Substitutions in a nanobody against a bacterial metallopeptidase family protein

The starting design was a nanobody (VHH) modelled with all three CDR loops against a largely helical face of a bacterial metallopeptidase family protein. All structures and effects described here were computed, not measured, and real binding may differ.

Target sequence: MIEMERATFERLVQRALDSLPEEFAERLENVAVVLEDEPDLEDLREMGLDPLTEADELLGLYKGVPLIEREGTLSDLPDHIAIYMGPILRTCRSPKEVAREVRKTVIHEIGHHFGLSDEEMPY

Starting nanobody: QLQLVESGGGLVQAGGSMRLSCAASRNEIFAYMGWHRQAPGKQRELVAKIIFGGINYADSVKGRFTISRDNTKNTVYLQMNSLKVEDTAVYYCAAFDVEDFQLYWGQGTQVTVSS

Modelled complex:
Amino acid sequence: MIEMERATFERLVQRALDSLPEEFAERLENVAVVLEDEPDLEDLREMGLDPLTEADELLGLYKGVPLIEREGTLSDLPDHIAIYMGPILRTCRSPKEVAREVRKTVIHEIGHHFGLSDEEMPY
Amino acid sequence: QLQLVESGGGLVQAGGSMRLSCAASRNEIFAYMGWHRQAPGKQRELVAKIIFGGINYADSVKGRFTISRDNTKNTVYLQMNSLKVEDTAVYYCAAFDVEDFQLYWGQGTQVTVSS
């Protein structure tokens, strides 16, 4: 696994977001993108992942009501996309791989915001 | 690098139809593919896009233009019906490449609608 300071990882995430065409980014105005060290056990279980053997398979998570289904019923909880630093660093062997994985994870979770399942992702 | 090549443009009379094609140099499904156009003296504008499988059109072309994608041929199409003189422009294909994490553009194809 590669070592990286949290501040450096945060900059990679921000650069990925800043690189998106406006067609992607305009739909994220009310969604926070946050960096978390690790997924928690409840998130892993809700995704159907074994916490003992599959924790590193969850690299990010969209938490919220997809844009297509929104009616404003959960007004107190903002939607957010979590990007998991631990899993990403453990699955990468170089800073270049980390940057690529961050970008892929960001696009994947944006797809969930648009209502796509994992099987429907374009990549 | 991803390359996009537009084809199908030309001269057509108002009320006519035309189909544009955009071929990508790699066989993959893109998160974003779209058609934009630029008329003389105007800024480039979105015409139609496919973003995560969802399709959107500019108001000025709704009901007349149809974007579609052949996932097996890495090609996106723009079917343009009921063409008007104001549709005259250079039409550009665009696609977002996840590997490079950037938007690529084709060289453009001229569409001229005469009255």

Residues were numbered sequentially along each chain, not by an antibody scheme. The binder's Phe52, in CDR2, lay among target Phe24, Ile107, Ile110, Gly111, Phe114, Leu116 and Pro122. Its Phe101, in CDR3, rested against target Ala16, Ser19, Leu20, Arg103 and Ile107. Binder residues Ala31, Tyr32, Ile51 and Phe96 gathered around the target's Phe24, while binder Glu99 formed salt bridges with target Arg100 and Lys104. This design was the first baseline, the best so far on which each candidate was built and against which it was judged.

1. Y32N put a short amide in place of the binder's Tyr32, a CDR1 residue that lay against target Glu23 and Phe24. The variant behaved in the prediction as a compromised binder and was set aside. It had no reliable pose, so its contacts could not be read. Asparagine probably covered too little of the surface that the ring had occupied.

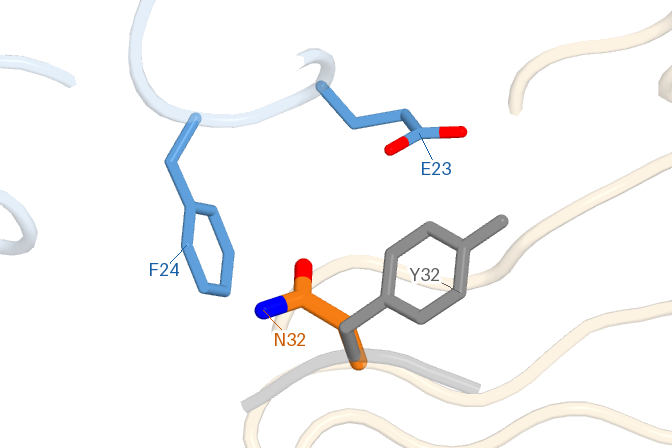
Y32N is overlaid on the baseline pose beside target Glu23 and Phe24, with the old side chain gray, the new one orange and target residues blue. The close-ups each come from a single predicted structure, whose polar contacts are dashed; the discussion ignores those that don't recur across predictions.

2. Y32G removed the same side chain altogether, leaving only backbone where the ring had met target Glu23 and Phe24. The predicted change in binding was a decrease, and Tyr32 stayed. The nanobody could not be placed with confidence. Glycine may have both left a gap and loosened CDR1.

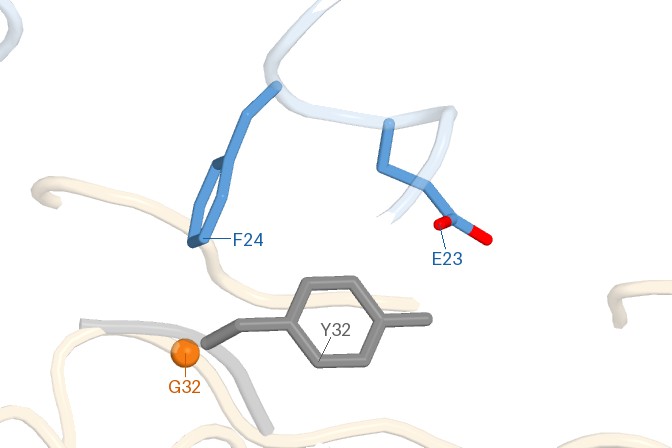
Y32G is superimposed on the baseline pose, with target Glu23 and Phe24.

3. I51F exchanged the binder's Ile51, which touched target Phe24 from CDR2, for an aromatic residue. What it did, basically, was reduce expected binding, so it was dropped. No dependable arrangement of the complex emerged. A broad, rigid ring may have fitted poorly in a space that held a branched aliphatic chain.

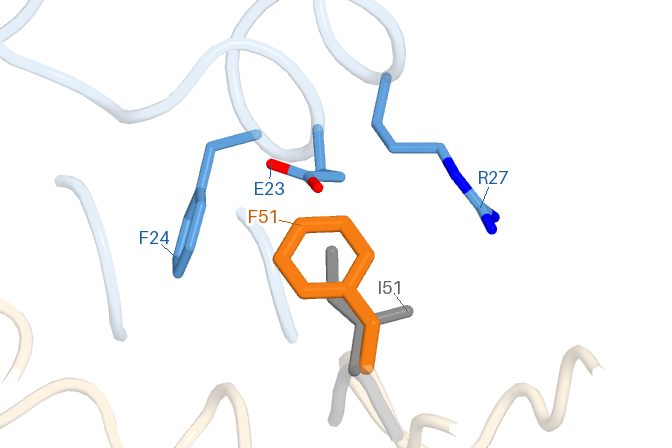
I51F is shown with target Glu23, Phe24 and Arg27.

4. Y32F kept the binder's ring next to target Glu23 and Phe24 and deleted only its hydroxyl. This variant was modelled as a poorer binder, and the baseline stood. Its pose was uncertain. The result suggested that the hydroxyl mattered, perhaps as a polar partner for Glu23, although the starting contacts showed no such hydrogen bond.

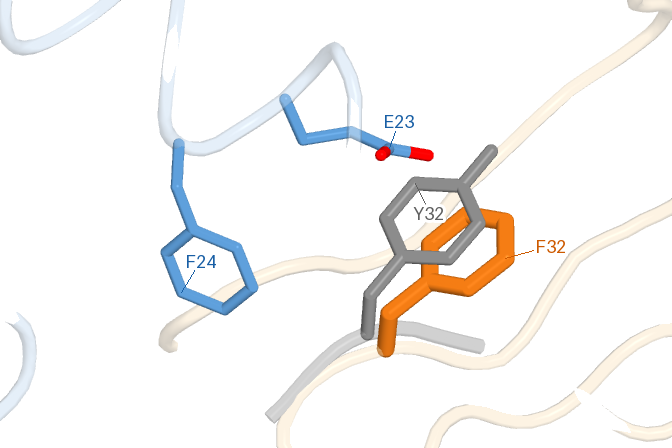
Y32F appears beside target Glu23 and Phe24.

5. E28L made the binder's Glu28 hydrophobic, at a CDR1 position with no consistent target contact. The computed effect on binding was a decrease, and leucine was not kept. The candidate did not settle into a trustworthy pose. Contacts offered no explanation, though an exposed leucine might have disturbed the loop.

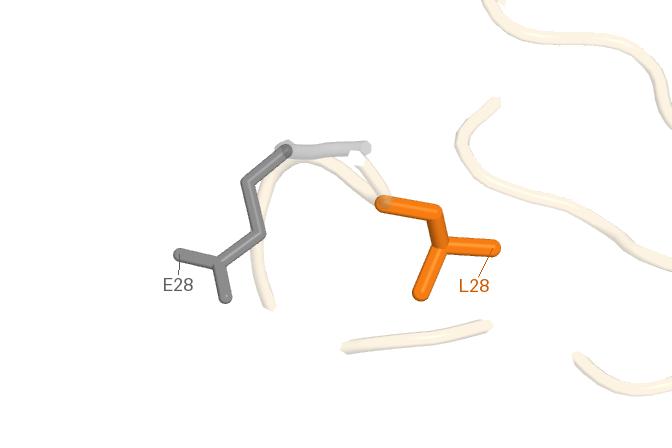
E28L is laid onto the baseline pose, with no target residue near enough to draw.

6. I51Y placed a phenol ring where the binder's Ile51 had met target Phe24. In essence it lowered predicted binding, and isoleucine remained. The docking was too doubtful to yield contacts. As with phenylalanine, aromatic bulk was a plausible cause, possibly compounded by burial of the hydroxyl.

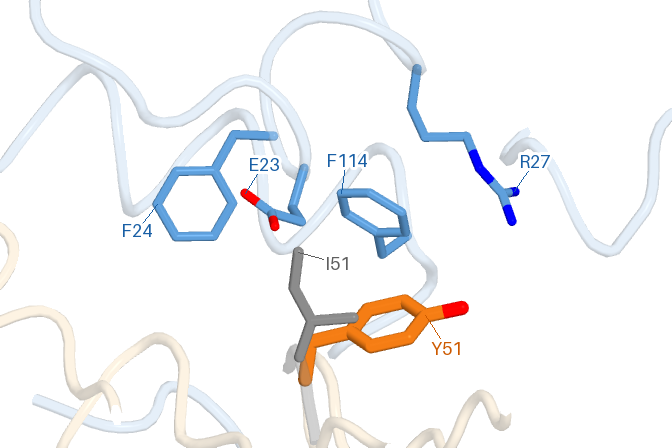
I51Y is overlaid on the baseline pose among target Glu23, Phe24, Arg27 and Phe114.

7. I51A trimmed that same neighbour of target Phe24 to a methyl group. The variant came out as a weaker predicted binder and was discarded. It too lacked a convincing pose. Since both shrinking the side chain and enlarging it to a ring had been unfavourable, the position seemed to need intermediate hydrophobic bulk.

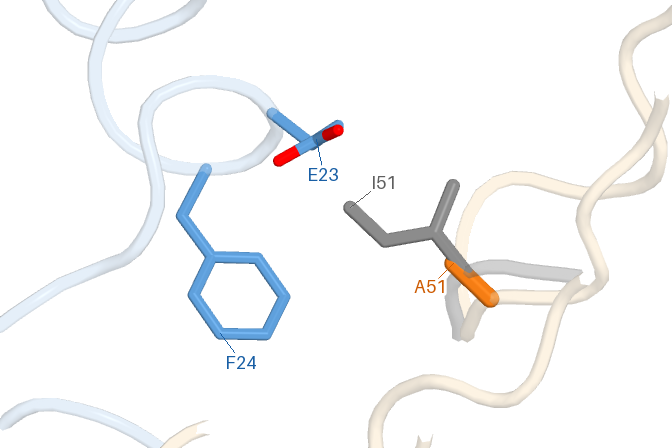
I51A is placed on the baseline pose next to target Glu23 and Phe24.

8. F101Y added a hydroxyl to the binder's Phe101, the CDR3 ring that contacted target Ala16, Ser19, Leu20, Arg103 and Ile107. The expected change in binding was downward, so phenylalanine was retained. The bound geometry was left unresolved. The hydroxyl may have crowded a mostly nonpolar site, or shed its water without finding a partner.

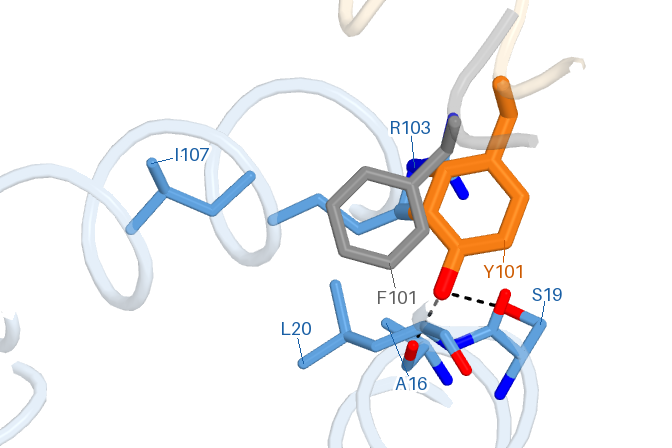
F101Y is shown with target Ala16, Ser19, Leu20, Arg103 and Ile107.

9. F52I put a smaller, branched hydrophobe in place of the binder's Phe52, which reached from CDR2 to target Phe24, Ile107, Ile110, Gly111, Phe114, Leu116 and Pro122. What this did was weaken modelled binding, and the baseline was unchanged. No secure placement was found. Hydrophobicity alone was apparently insufficient, as isoleucine probably could not span the patch that the flat ring had covered.

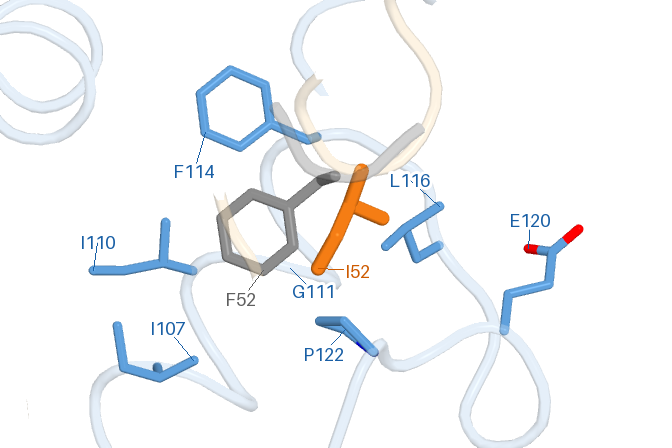
F52I is superimposed on the baseline pose with target Ile107, Ile110, Gly111, Phe114, Leu116, Glu120 and Pro122.

10. Y32R introduced a positive charge where the binder's Tyr32 had lain against target Glu23 and Phe24. The variant was predicted to be an impaired binder and was not carried forward. Without a credible pose, there was no evidence of a salt bridge to Glu23. Taken with the asparagine, glycine and phenylalanine results, this implied that the site preferred a ring and a hydroxyl together.

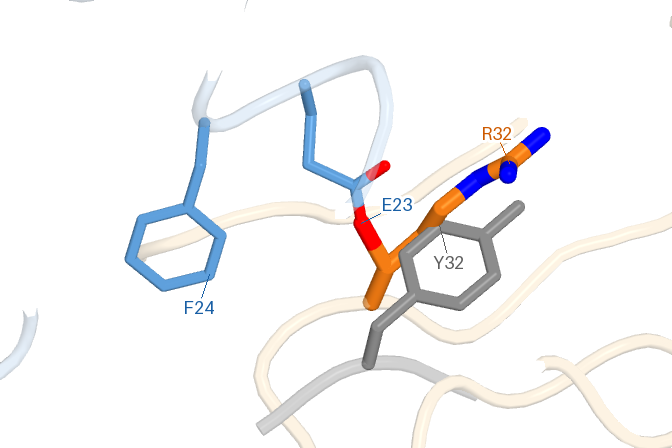
Y32R is drawn beside target Glu23 and Phe24.

11. A31Y greatly enlarged the binder's Ala31, a CDR1 residue in contact with target Phe24. The computed change in binding was a decline, and alanine stayed. The nanobody's position on the target was ambiguous. There may have been too little room for a tyrosine among the side chains already surrounding Phe24.

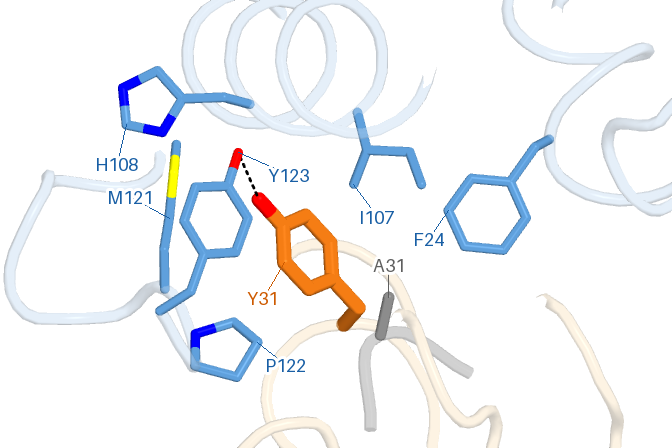
A31Y is shown with target Phe24, Ile107, His108, Met121, Pro122 and Tyr123.

12. G54V added a small branched side chain at the binder's Gly54, a CDR2 residue that had made no lasting contact with the target. Basically, it boosted predicted binding, and the candidate became the baseline. Val54 only grazed target Arg27 and Phe114. Elsewhere, binder Ile51 gained contact with target Phe114, while binder Phe96 lost its contact with target Phe24. With so light a direct touch, the benefit may have come from a stiffer CDR2 that sat better against Phe114.

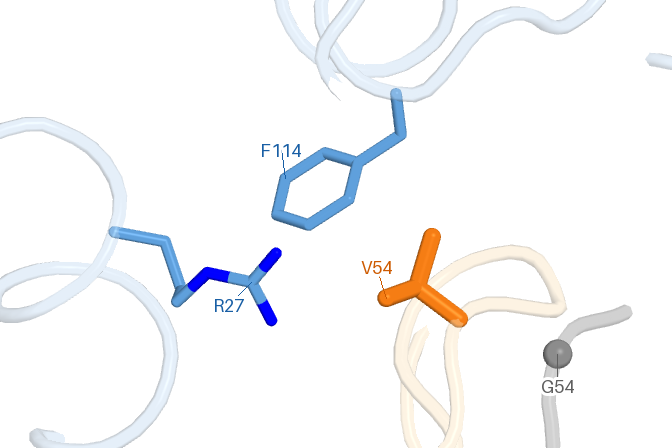
G54V appears with target Arg27 and Phe114.

13. E28S, made on the baseline carrying G54V, replaced the binder's Glu28 with a small, neutral, polar residue. The glutamate still had no regular partner on the target. The variant behaved as an improved binder in the prediction and was adopted. Ser28 made no stable contact either, but binder Ile29 now reached target Tyr123, and binder Lys49 gained a hydrogen bond to the backbone of target Glu23. The effect was presumably indirect. Leucine had also removed the charge, albeit on the earlier baseline, so serine's size or polarity seemed a likelier cause than neutrality alone.

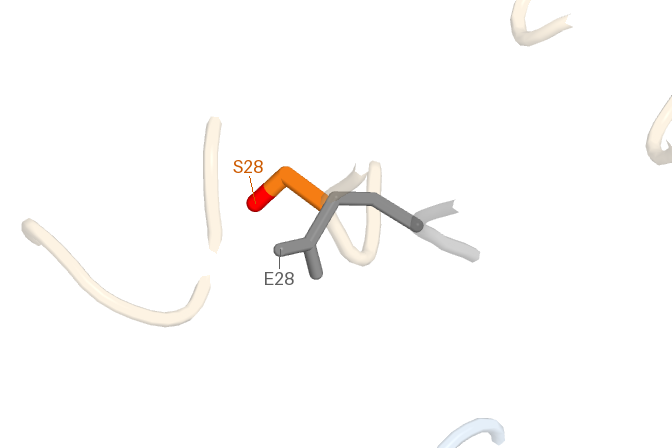
E28S is shown with no target residue close enough to be drawn.

14. I51L moved the branch point of the binder's Ile51, which in the E28S+G54V baseline touched target Glu23, Phe24 and Phe114. The predicted change in binding was essentially none, and isoleucine was kept. Leu51 held on to Phe24 and Phe114 but not Glu23, while binder Ala31 and Phe96 picked up contact with target Phe24. This fitted a site that accepted a medium aliphatic chain more readily than alanine or an aromatic ring.

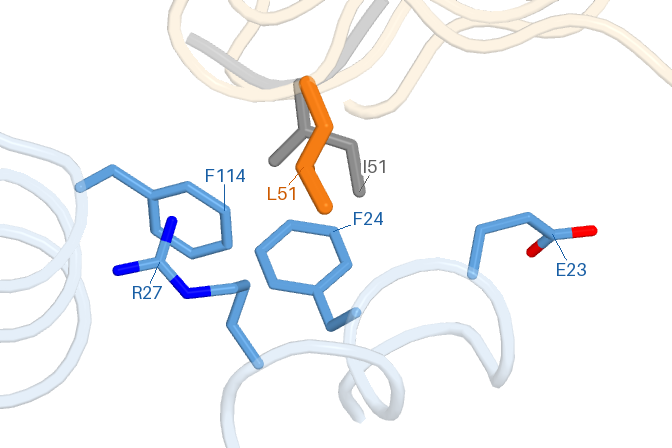
I51L is drawn among target Glu23, Phe24, Arg27 and Phe114.

15. N56D placed a negative charge at the binder's Asn56, a CDR2 residue hydrogen bonded to target Arg27. What it did, in effect, was leave expected binding about where it had been, so the baseline held. Asp56 formed a salt bridge with Arg27, and binder Ile29 lost contact with target Tyr123. That loss, the cost of desolvating a carboxylate, or the nearby target Glu26 may have offset the new attraction.

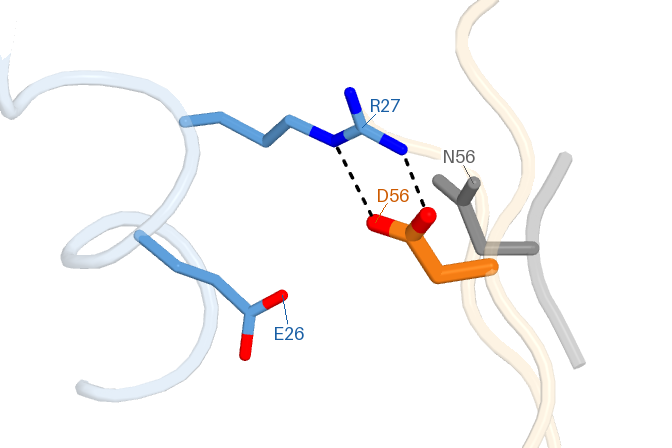
N56D is shown beside target Glu26 and Arg27.

16. K49F swapped the binder's Lys49, in CDR2, for an uncharged ring. The lysine had leaned on target Glu23, hydrogen bonded to its backbone and formed a salt bridge with target Glu26, but had also sat near the positive target Arg27. The variant was modelled as a stronger binder and became the baseline. Phe49 kept only the packing against Glu23, and binder Tyr32 gained a hydrogen bond to that glutamate. Relief of charge repulsion, together with the new bond, plausibly outweighed the polar contacts given up.

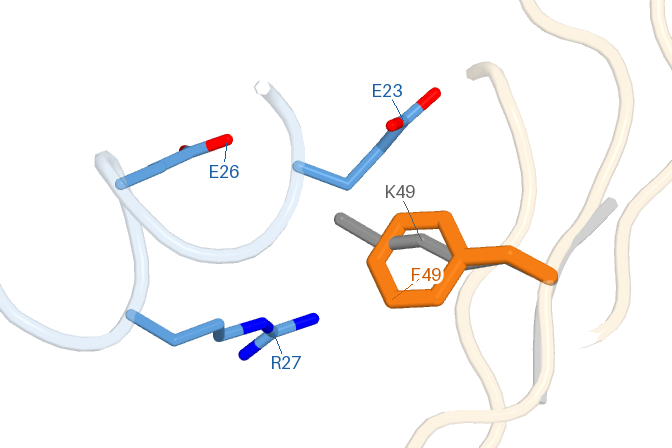
K49F appears with target Glu23, Glu26 and Arg27.

The best design overall was E28S+K49F+G54V. Its predicted binding was far better than that of the starting nanobody, though confidence in the modelled interface was only moderate.

Final nanobody: QLQLVESGGGLVQAGGSMRLSCAASRNSIFAYMGWHRQAPGKQRELVAFIIFGVINYADSVKGRFTISRDNTKNTVYLQMNSLKVEDTAVYYCAAFDVEDFQLYWGQGTQVTVSS

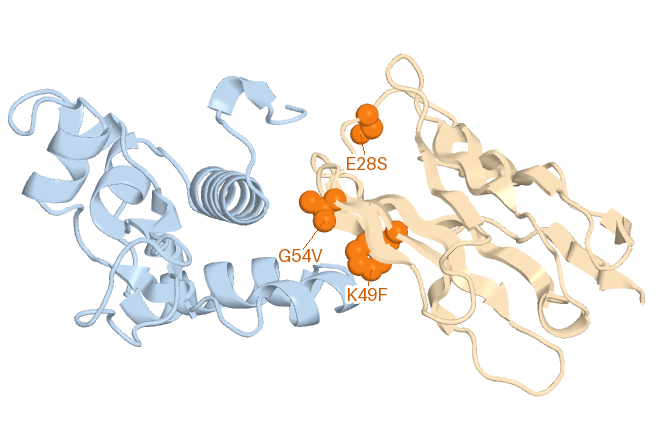
The whole final complex is shown with the target pale blue, the binder pale orange and the side chains of E28S+K49F+G54V as orange spheres.

For this target, the predictions favoured a hydrophobic interface carried by two binder phenylalanines. Phe52 covered the patch around target Ile107, Ile110 and Phe114, and Phe101 lay between target Leu20, Arg103 and their neighbours. Beside them, binder position 51 suited isoleucine or leucine against target Phe24 and Phe114. Position 32 suited tyrosine, which in the final model lay against target Pro21, Glu23 and Phe24 and, like binder framework residue His36, hydrogen bonded to Glu23.

Around that core, the predictions favoured phenylalanine over lysine at binder position 49, valine over glycine at 54, and serine at 28, while a salt bridge from 56 offered no advantage over a hydrogen bond. They argued against replacing Tyr32, putting alanine or a ring at 51, reducing Phe52 to isoleucine, adding a hydroxyl to Phe101, or placing tyrosine at 31 or leucine at 28. By inference, a positive charge next to the target's Arg27 was also best avoided.